# Minibinder design against an alphaproteobacterial group 1 truncated hemoglobin

Target, a group 1 truncated hemoglobin from Alphaproteobacteria: MVEKCLYACLGGSEAIQTVVVMLYDKILSDKKLKPFFSTVDLMRLKRSQVAFLSMAFGGPHHYTGEDLRKVHMRFVKSGMLKDEHFDAVANHLLTSLHELKIDQPLIDQVMDIVESTRNDVLCKDIG

Starting design, an 88-residue minibinder: SDERLMRVMDEILANPPLGPLILLLITILLKVFAPPGDSPNARRIRRLIREFPRATVEYFTADEPDPEVAEEIKRLFREILRAMEESR

Co-folded model of the target and the binder:
């Protein structure tokens, strides 16, 4: 069996549910992220939305880099979504995993995957 | 328990700038913690996890929020969690 405190102690499902609630609570308490939940900001963003020409799916697996870019593009271009927001959300996830005493190798695996998405989420040129 | 989690999901889905990033993180968590192996339940969990990003992209790239897609996202999440409870 793969050793991990979360899977053995809380069960995978209960651990995921706990992390999601913890992450959300931390995000709502972060003054850099809380303004994204303002109704006024959401209406302004929706007004600037242009119909996407198409929805793109990766194959039968995860998000593709293209999907991540399409979903976040308008918020990056407007200057609303920046590195600082990615960092804040990622740090809140990291802290939540630590507080639940998840095995460090699993935390490292999660956070490595998270970091690998940064350039696509923030629509950065790769070259 | 489930009611609070679904309320949190509703609030995530109501947030186009951060919702997709939060759901991406949830997807990564689901994939890392999915049970290994090739049992019928493990294969079902992986199948459900693959559908989660599709529904998320559909929801957040649409001109207007589609409540049916939002319910699909929440149903997928609940089904994945339930199937994980049945594992081990």

All structures and changes in binding described here were computed, and none was measured.

Variant 1. F33W enlarged an aromatic residue in the binder's second helix. F33 had rested against target I16, I102 and L106, with its backbone hydrogen-bonded to target Y7. The variant came out behind the starting design in the prediction. Tryptophan kept I16 and I102 and reached A15 and L97, but gave up L106 and the hydrogen bond, and binder R54 and M84 also lost contacts. The larger ring probably could not sit as phenylalanine had.

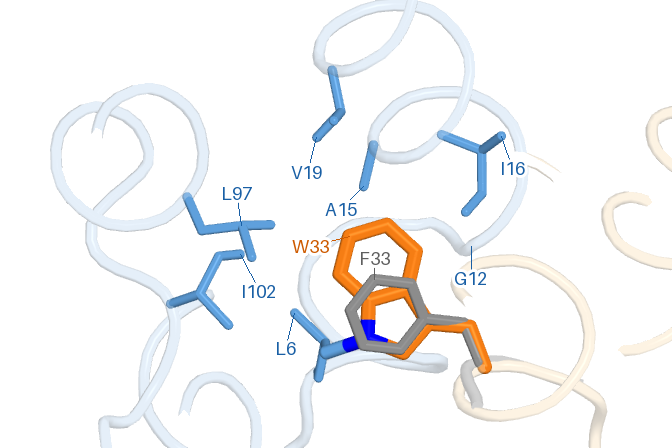
F33W near target A15, I16, L97 and I102, with the old side chain in gray, the new one in orange and target residues in blue. Dashes in these pictures mark polar contacts in a single prediction; the text counts only contacts that most of the models share.

Variant 2. L5M changed a leucine in the binder's first helix that lay against target Q17 and V20. Predicted binding was weaker than for the starting design. The complex could not be modelled reliably, leaving no contacts to compare. Methionine is also hydrophobic, so leucine's branched, less flexible shape may have mattered.

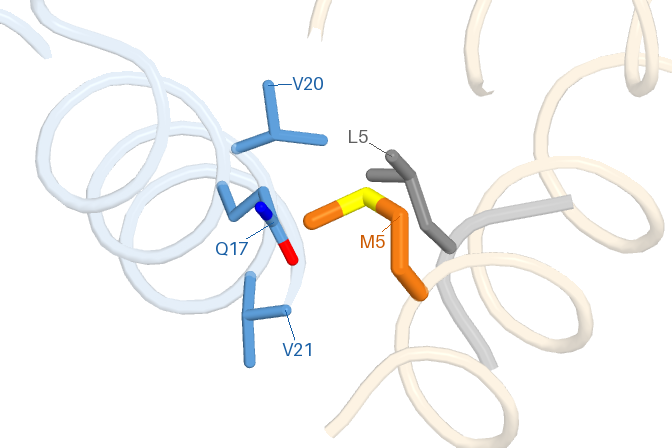
L5M beside target Q17, V20 and V21.

Variant 3. L30M, in the second helix, was combined with L81Q, in the fourth. Both leucines had touched target I16, and L81 also met Q17 and S13, bonding to the serine through its backbone. The pair scored below the starting design. M30 still reached I16, whereas Q81 left it and added a hydrogen bond to S13; binder F77 gained target V20. Trading hydrophobic contact for an exposed hydrogen bond may have been unfavorable, but neither mutation was tested alone.

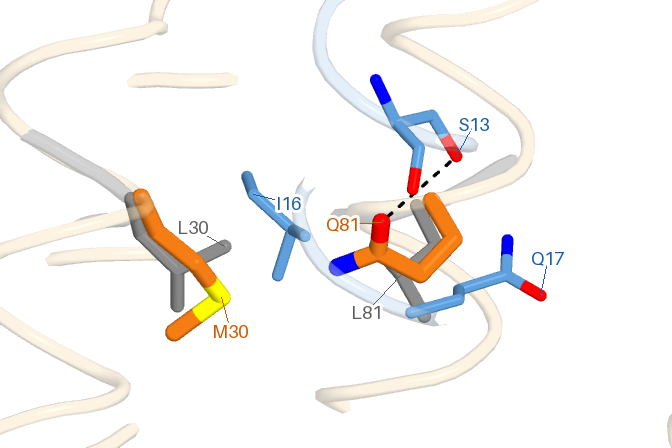
L30M and L81Q with target S13, I16 and Q17.

Variant 4. L5F and E11Q both altered the first helix, where L5 contacted target Q17 and V20, and E11 lay against target Y24 and hydrogen-bonded to it. This variant was predicted to bind more weakly than the starting design. F5 kept the leucine's partners, Q11 touched Y24 without the hydrogen bond, and binder M84 lost target S13. Either the missing bond or the added bulk could have been responsible.

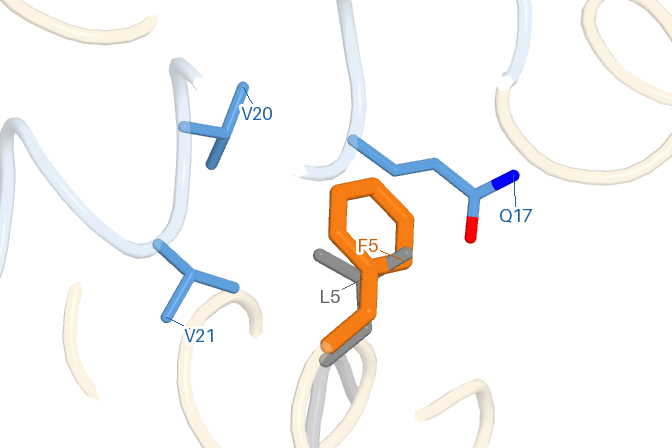
L5F next to target Q17, V20 and V21.

Variant 5. E11W put a large aromatic ring in place of the glutamate bonded to target Y24. It came out far ahead of the starting design in the prediction and became the current lead. W11 lost the hydrogen bond but stayed against Y24 and extended to target L28 and F37, while binder N15 ceased to touch F37. Covering this hydrophobic patch was probably worth much more than the polar bond, a compensation that glutamine could not have offered.

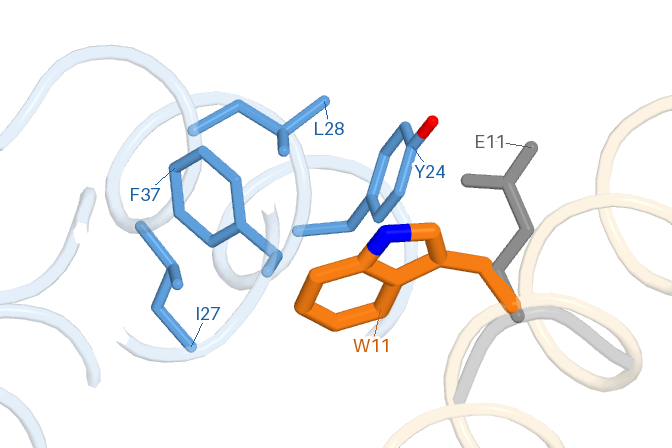
E11W with target Y24, I27, L28 and F37.

Variant 6. A14M changed a binder loop residue with no consistent target contact, and L25W changed a second-helix leucine lying against target L93 and V114. Together they scored far below the current lead, and no trustworthy structure of the complex emerged. Tryptophan's fused rings may have been too wide for the space between the target's helices, although a contribution from A14M could not be excluded.

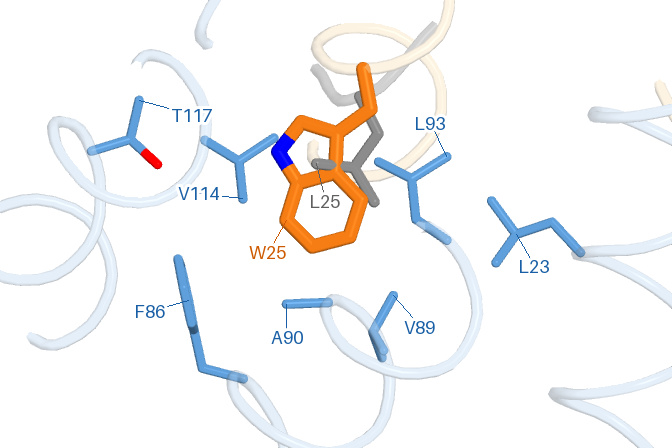
L25W among target F86, V89, A90, L93 and V114.

Variant 7. L29M replaced a second-helix leucine nestled among target V19, L93 and V110. Predicted binding was weaker than for the current lead. Methionine held on to V19 and L93 but no longer met V110. A branched side chain apparently filled this hydrophobic pocket more completely than a linear one.

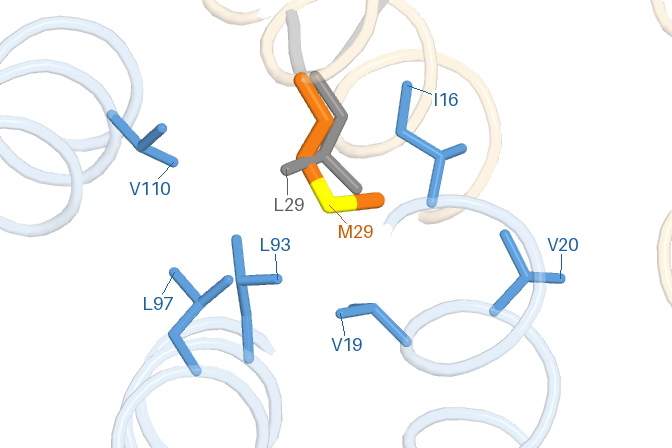
L29M surrounded by target V19, L93 and V110.

Variant 8. L5E introduced a negative charge where the binder's leucine touched target Q17 and V20. The variant fell far behind the current lead in the prediction. Its placement on the target was uncertain, but a carboxylate would be expected to make a poor partner for valine. With methionine and phenylalanine also appearing in lower-scoring variants, this site seemed to suit leucine's shape as well as its hydrophobicity.

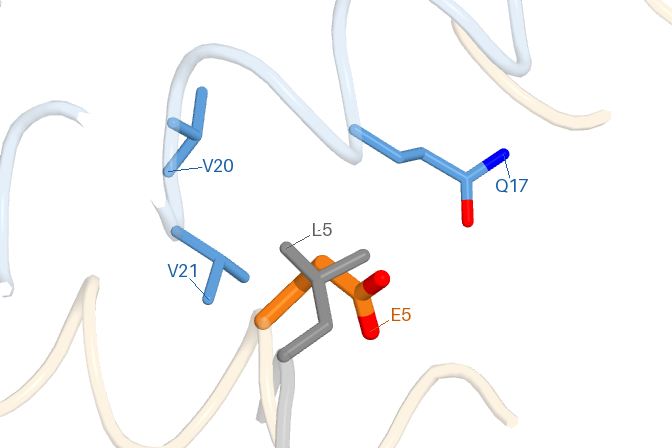
L5E beside target Q17, V20 and V21.

Variant 9. I28Y exchanged a second-helix isoleucine that contacted V110, I113 and V114, all on one target helix. The design was predicted to bind much more weakly than the current lead. The modelling settled on no dependable arrangement of the two proteins. A long, rigid ring with a polar tip plausibly fitted badly against this aliphatic surface.

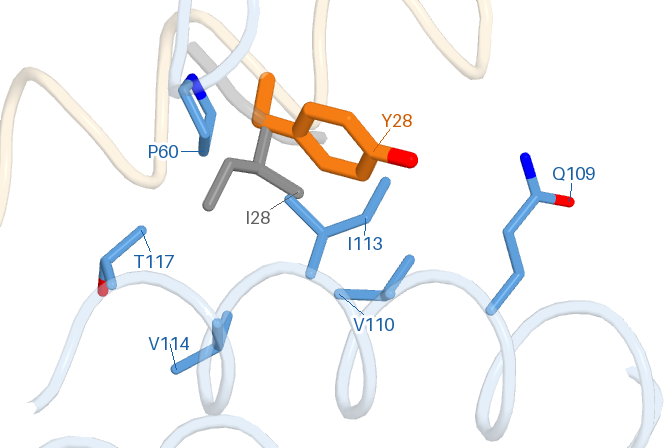
I28Y facing target V110, I113 and V114.

Variant 10. R50Y altered a third-helix arginine that only grazed target P60 in the current lead. It scored below that design. Tyrosine made contact with target F57 and H62, while binder T56 lost target Y63. The ring may have disturbed how the third helix lay, though the contacts gave no firm explanation.

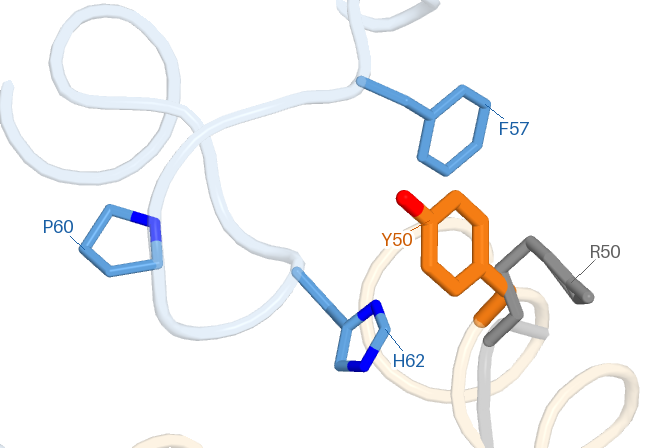
R50Y near target F57, P60 and H62.

Variant 11. F33Y added a hydroxyl to the binder ring that now sat against target G12, I16, I102 and L106. It was paired with P35N, at a loop proline without a lasting target contact. Predicted binding was far weaker than for the current lead, and the bound structure was unreliable. As with tryptophan earlier, the pocket may have resisted a larger, more polar ring, but removing the proline could also have loosened the loop.

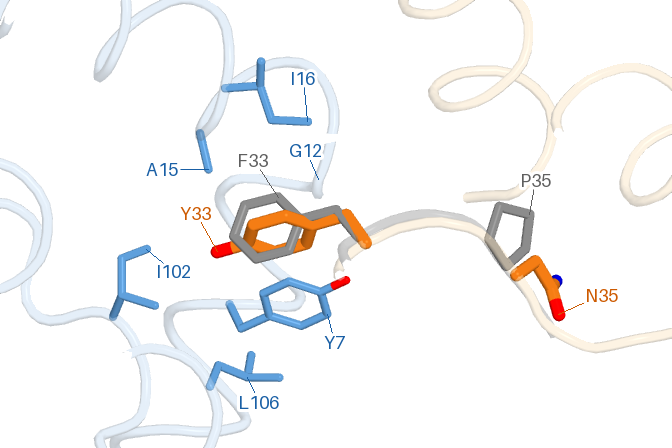
F33Y and P35N, with target Y7, G12, I16, I102 and L106.

Variant 12. R4K and L29Y were made together. Binder R4, in the first helix, had touched target V21 and formed a salt bridge with D25, while L29 occupied the pocket of target V19, L93 and V110. The combination came out far behind the current lead in the prediction and gave no credible model of the complex. Since lysine kept the positive charge, crowding by tyrosine seemed the likelier cause, though the two effects were not separated.

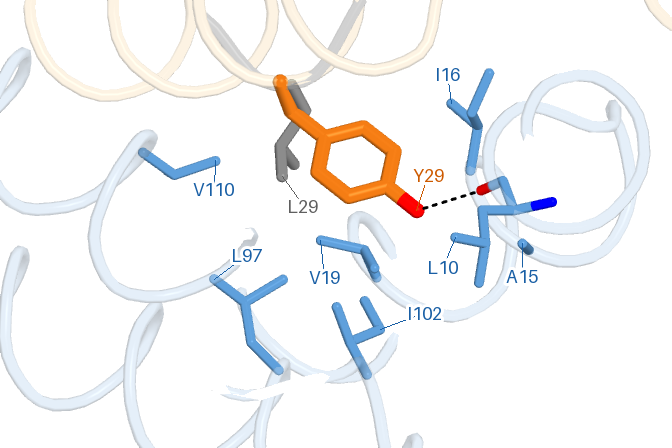
L29Y among target I16, V19, L97 and V110.

Variant 13. L24H changed a second-helix leucine that contacted target Y63, L68 and T117, and A62G trimmed a loop alanine that brushed target R47. This variant scored above the current lead and took its place, carrying both mutations forward with W11. H24 retained L68 and T117 and hydrogen-bonded to the threonine, and the backbones of binder G62 and Y59 bonded to R47. The target's Y63 lost contact with binder positions 24 and 27, and its L106 with binder F33. Histidine may have supplied a polar partner for T117, and glycine may have let the backbone approach the arginine, but the gain could not be assigned to either alone.

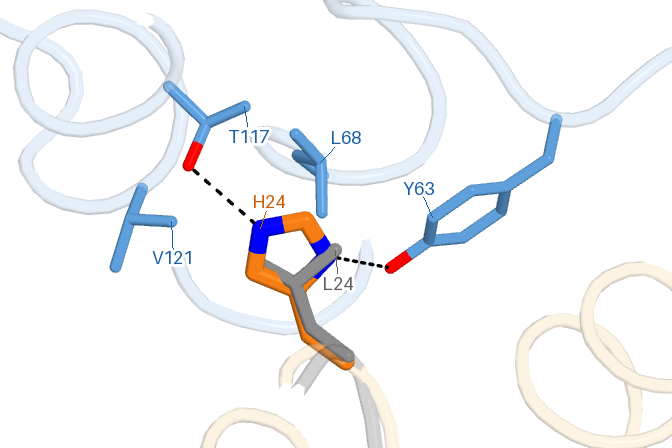
L24H with target Y63, L68, T117 and V121.

Variant 14. L25Y placed an aromatic ring at the binder leucine touching target L93 and V114. Predicted binding was about the same as for the current lead, and the mutation was not kept. Tyrosine preserved both contacts and added target V89 and A90, and binder F33 regained target L106. The site evidently had room for a single ring, though perhaps not for tryptophan. The cost of burying a hydroxyl may have offset the extra contact.

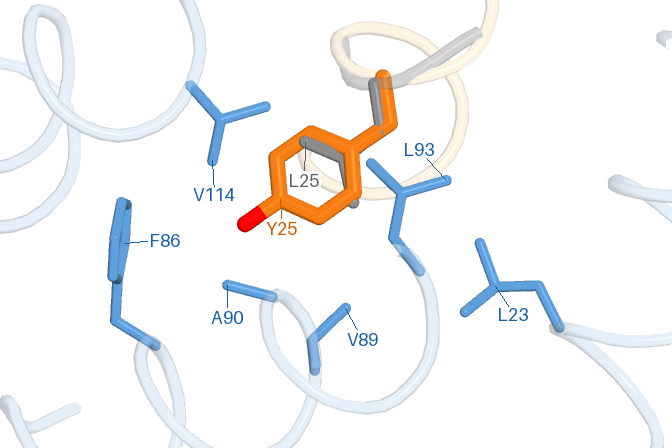
L25Y among target V89, A90, L93 and V114.

Variant 15. F60M removed a third-helix ring that had leaned on target V71. The variant was predicted to bind far more weakly than the current lead. The binder shifted on the target, bringing M60 against target V50. Binder P16 exchanged target F75 for L45 and binder P53 gained F57, while binder P20 and L21 lost their contact and backbone hydrogen bond, respectively, with target H72. The phenylalanine had probably helped set the position of the whole binder.

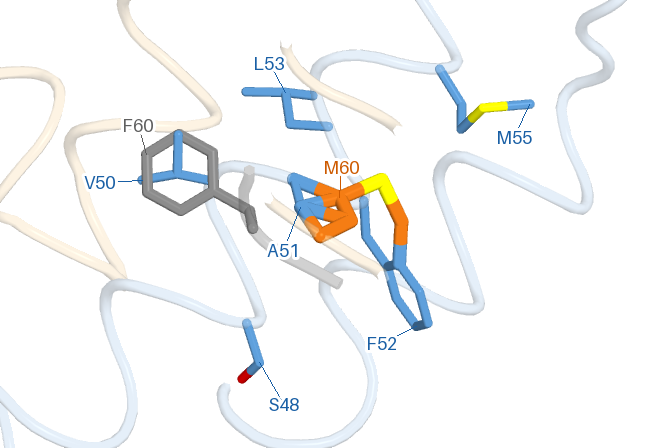
F60M near target V50, A51 and F52, with the old binder overlaid on the new pose.

Variant 16. R50K swapped one positive side chain for another at a third-helix position that by then had no persistent target contact. It scored level with the current lead and was not adopted. Lysine touched target H61, to no apparent benefit. This peripheral site seemed to accept either flexible, charged residue more readily than tyrosine.

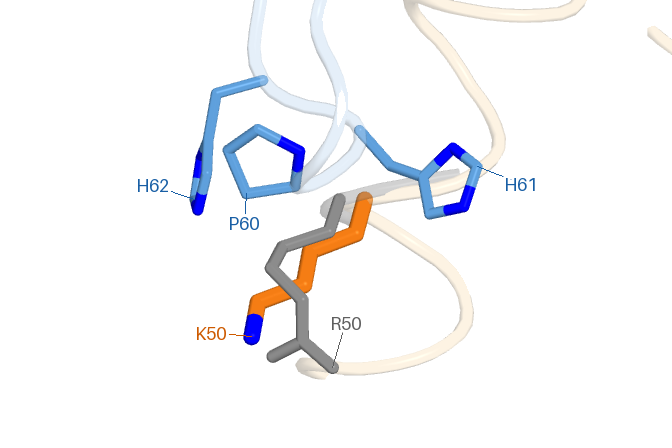
R50K beside target P60, H61 and H62.

Variant 17. D63E lengthened an acidic binder loop residue that made only glancing contact with target R47. The prediction showed essentially no change, so the current lead stayed. Glutamate was just as loosely associated with R47, suggesting that the extra reach did not produce a stable salt bridge.

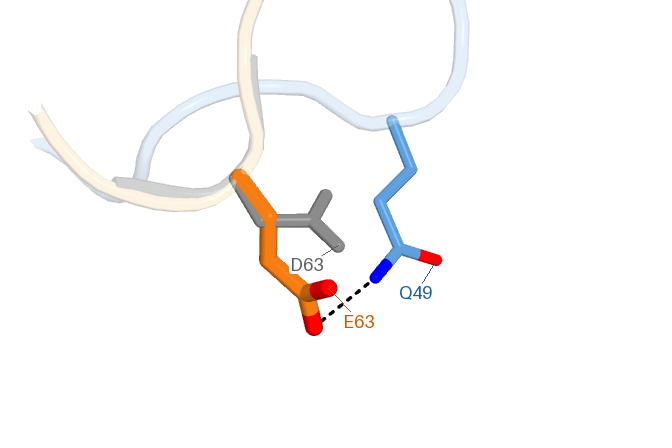
D63E near target Q49.

Variant 18. P17G removed a proline from the loop between the binder's first two helices, where it touched target F36, L42, F75 and M80. The variant came out ahead in the prediction and became the current lead. Glycine only skimmed F36 and F75, so added contact at this position did not explain the gain. A more flexible backbone may have relieved strain and let neighboring residues settle.

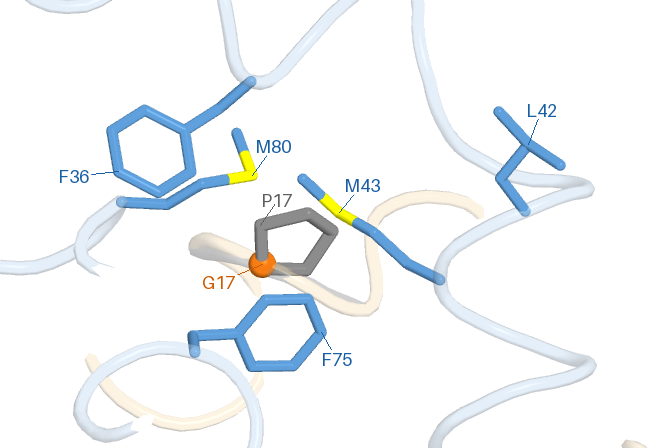
P17G with target F36, L42, F75 and M80.

The best design overall carried E11W, P17G, L24H and A62G. It scored far above the starting design, and its interface was predicted with confidence.

Final design: SDERLMRVMDWILANPGLGPLILHLITILLKVFAPPGDSPNARRIRRLIREFPRATVEYFTGDEPDPEVAEEIKRLFREILRAMEESR

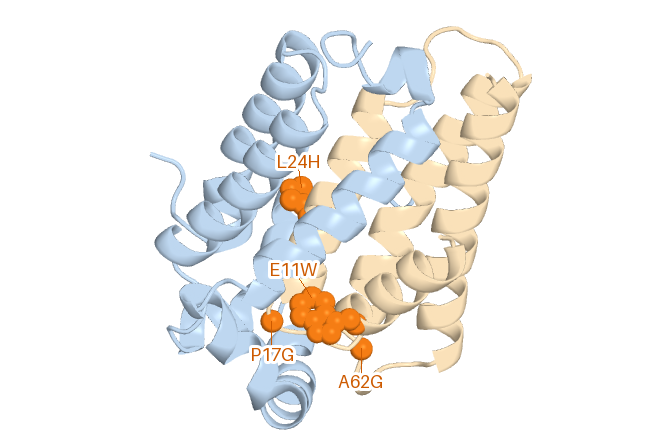
The final complex, with the target in pale blue, the binder in pale orange and side chains that differ from the start as orange spheres.

The predictions favored a binder whose second helix lay among the target's helices with closely fitted hydrophobic side chains. That meant isoleucine at binder position 28 against target V110, I113 and V114, leucine at 29 against V19, L93 and V110, and phenylalanine at 33 beside I16 and I102. Position 25 accepted leucine or tyrosine. Binder L21, never varied, contacted target F86, V89 and V121 and bonded through its backbone to H72.

Around that core, the clearest predicted gain came from tryptophan at binder position 11, covering target Y24, L28 and F37. Leucine at 5 and phenylalanine at 60 were worth keeping, and glycine was preferred to proline at 17. Histidine at 24, bonded to target T117, and glycine at 62, with its backbone bonded to target R47, were favored as a pair. Conservative swaps at 50 and 63 made little difference.

The predictions disfavored a charge at binder position 5, methionine in place of the residues at 5, 29 or 60, and tyrosine at 28 or 50. Larger rings at 29 and 33 and tryptophan at 25 also looked risky, although most of that evidence came from paired mutations.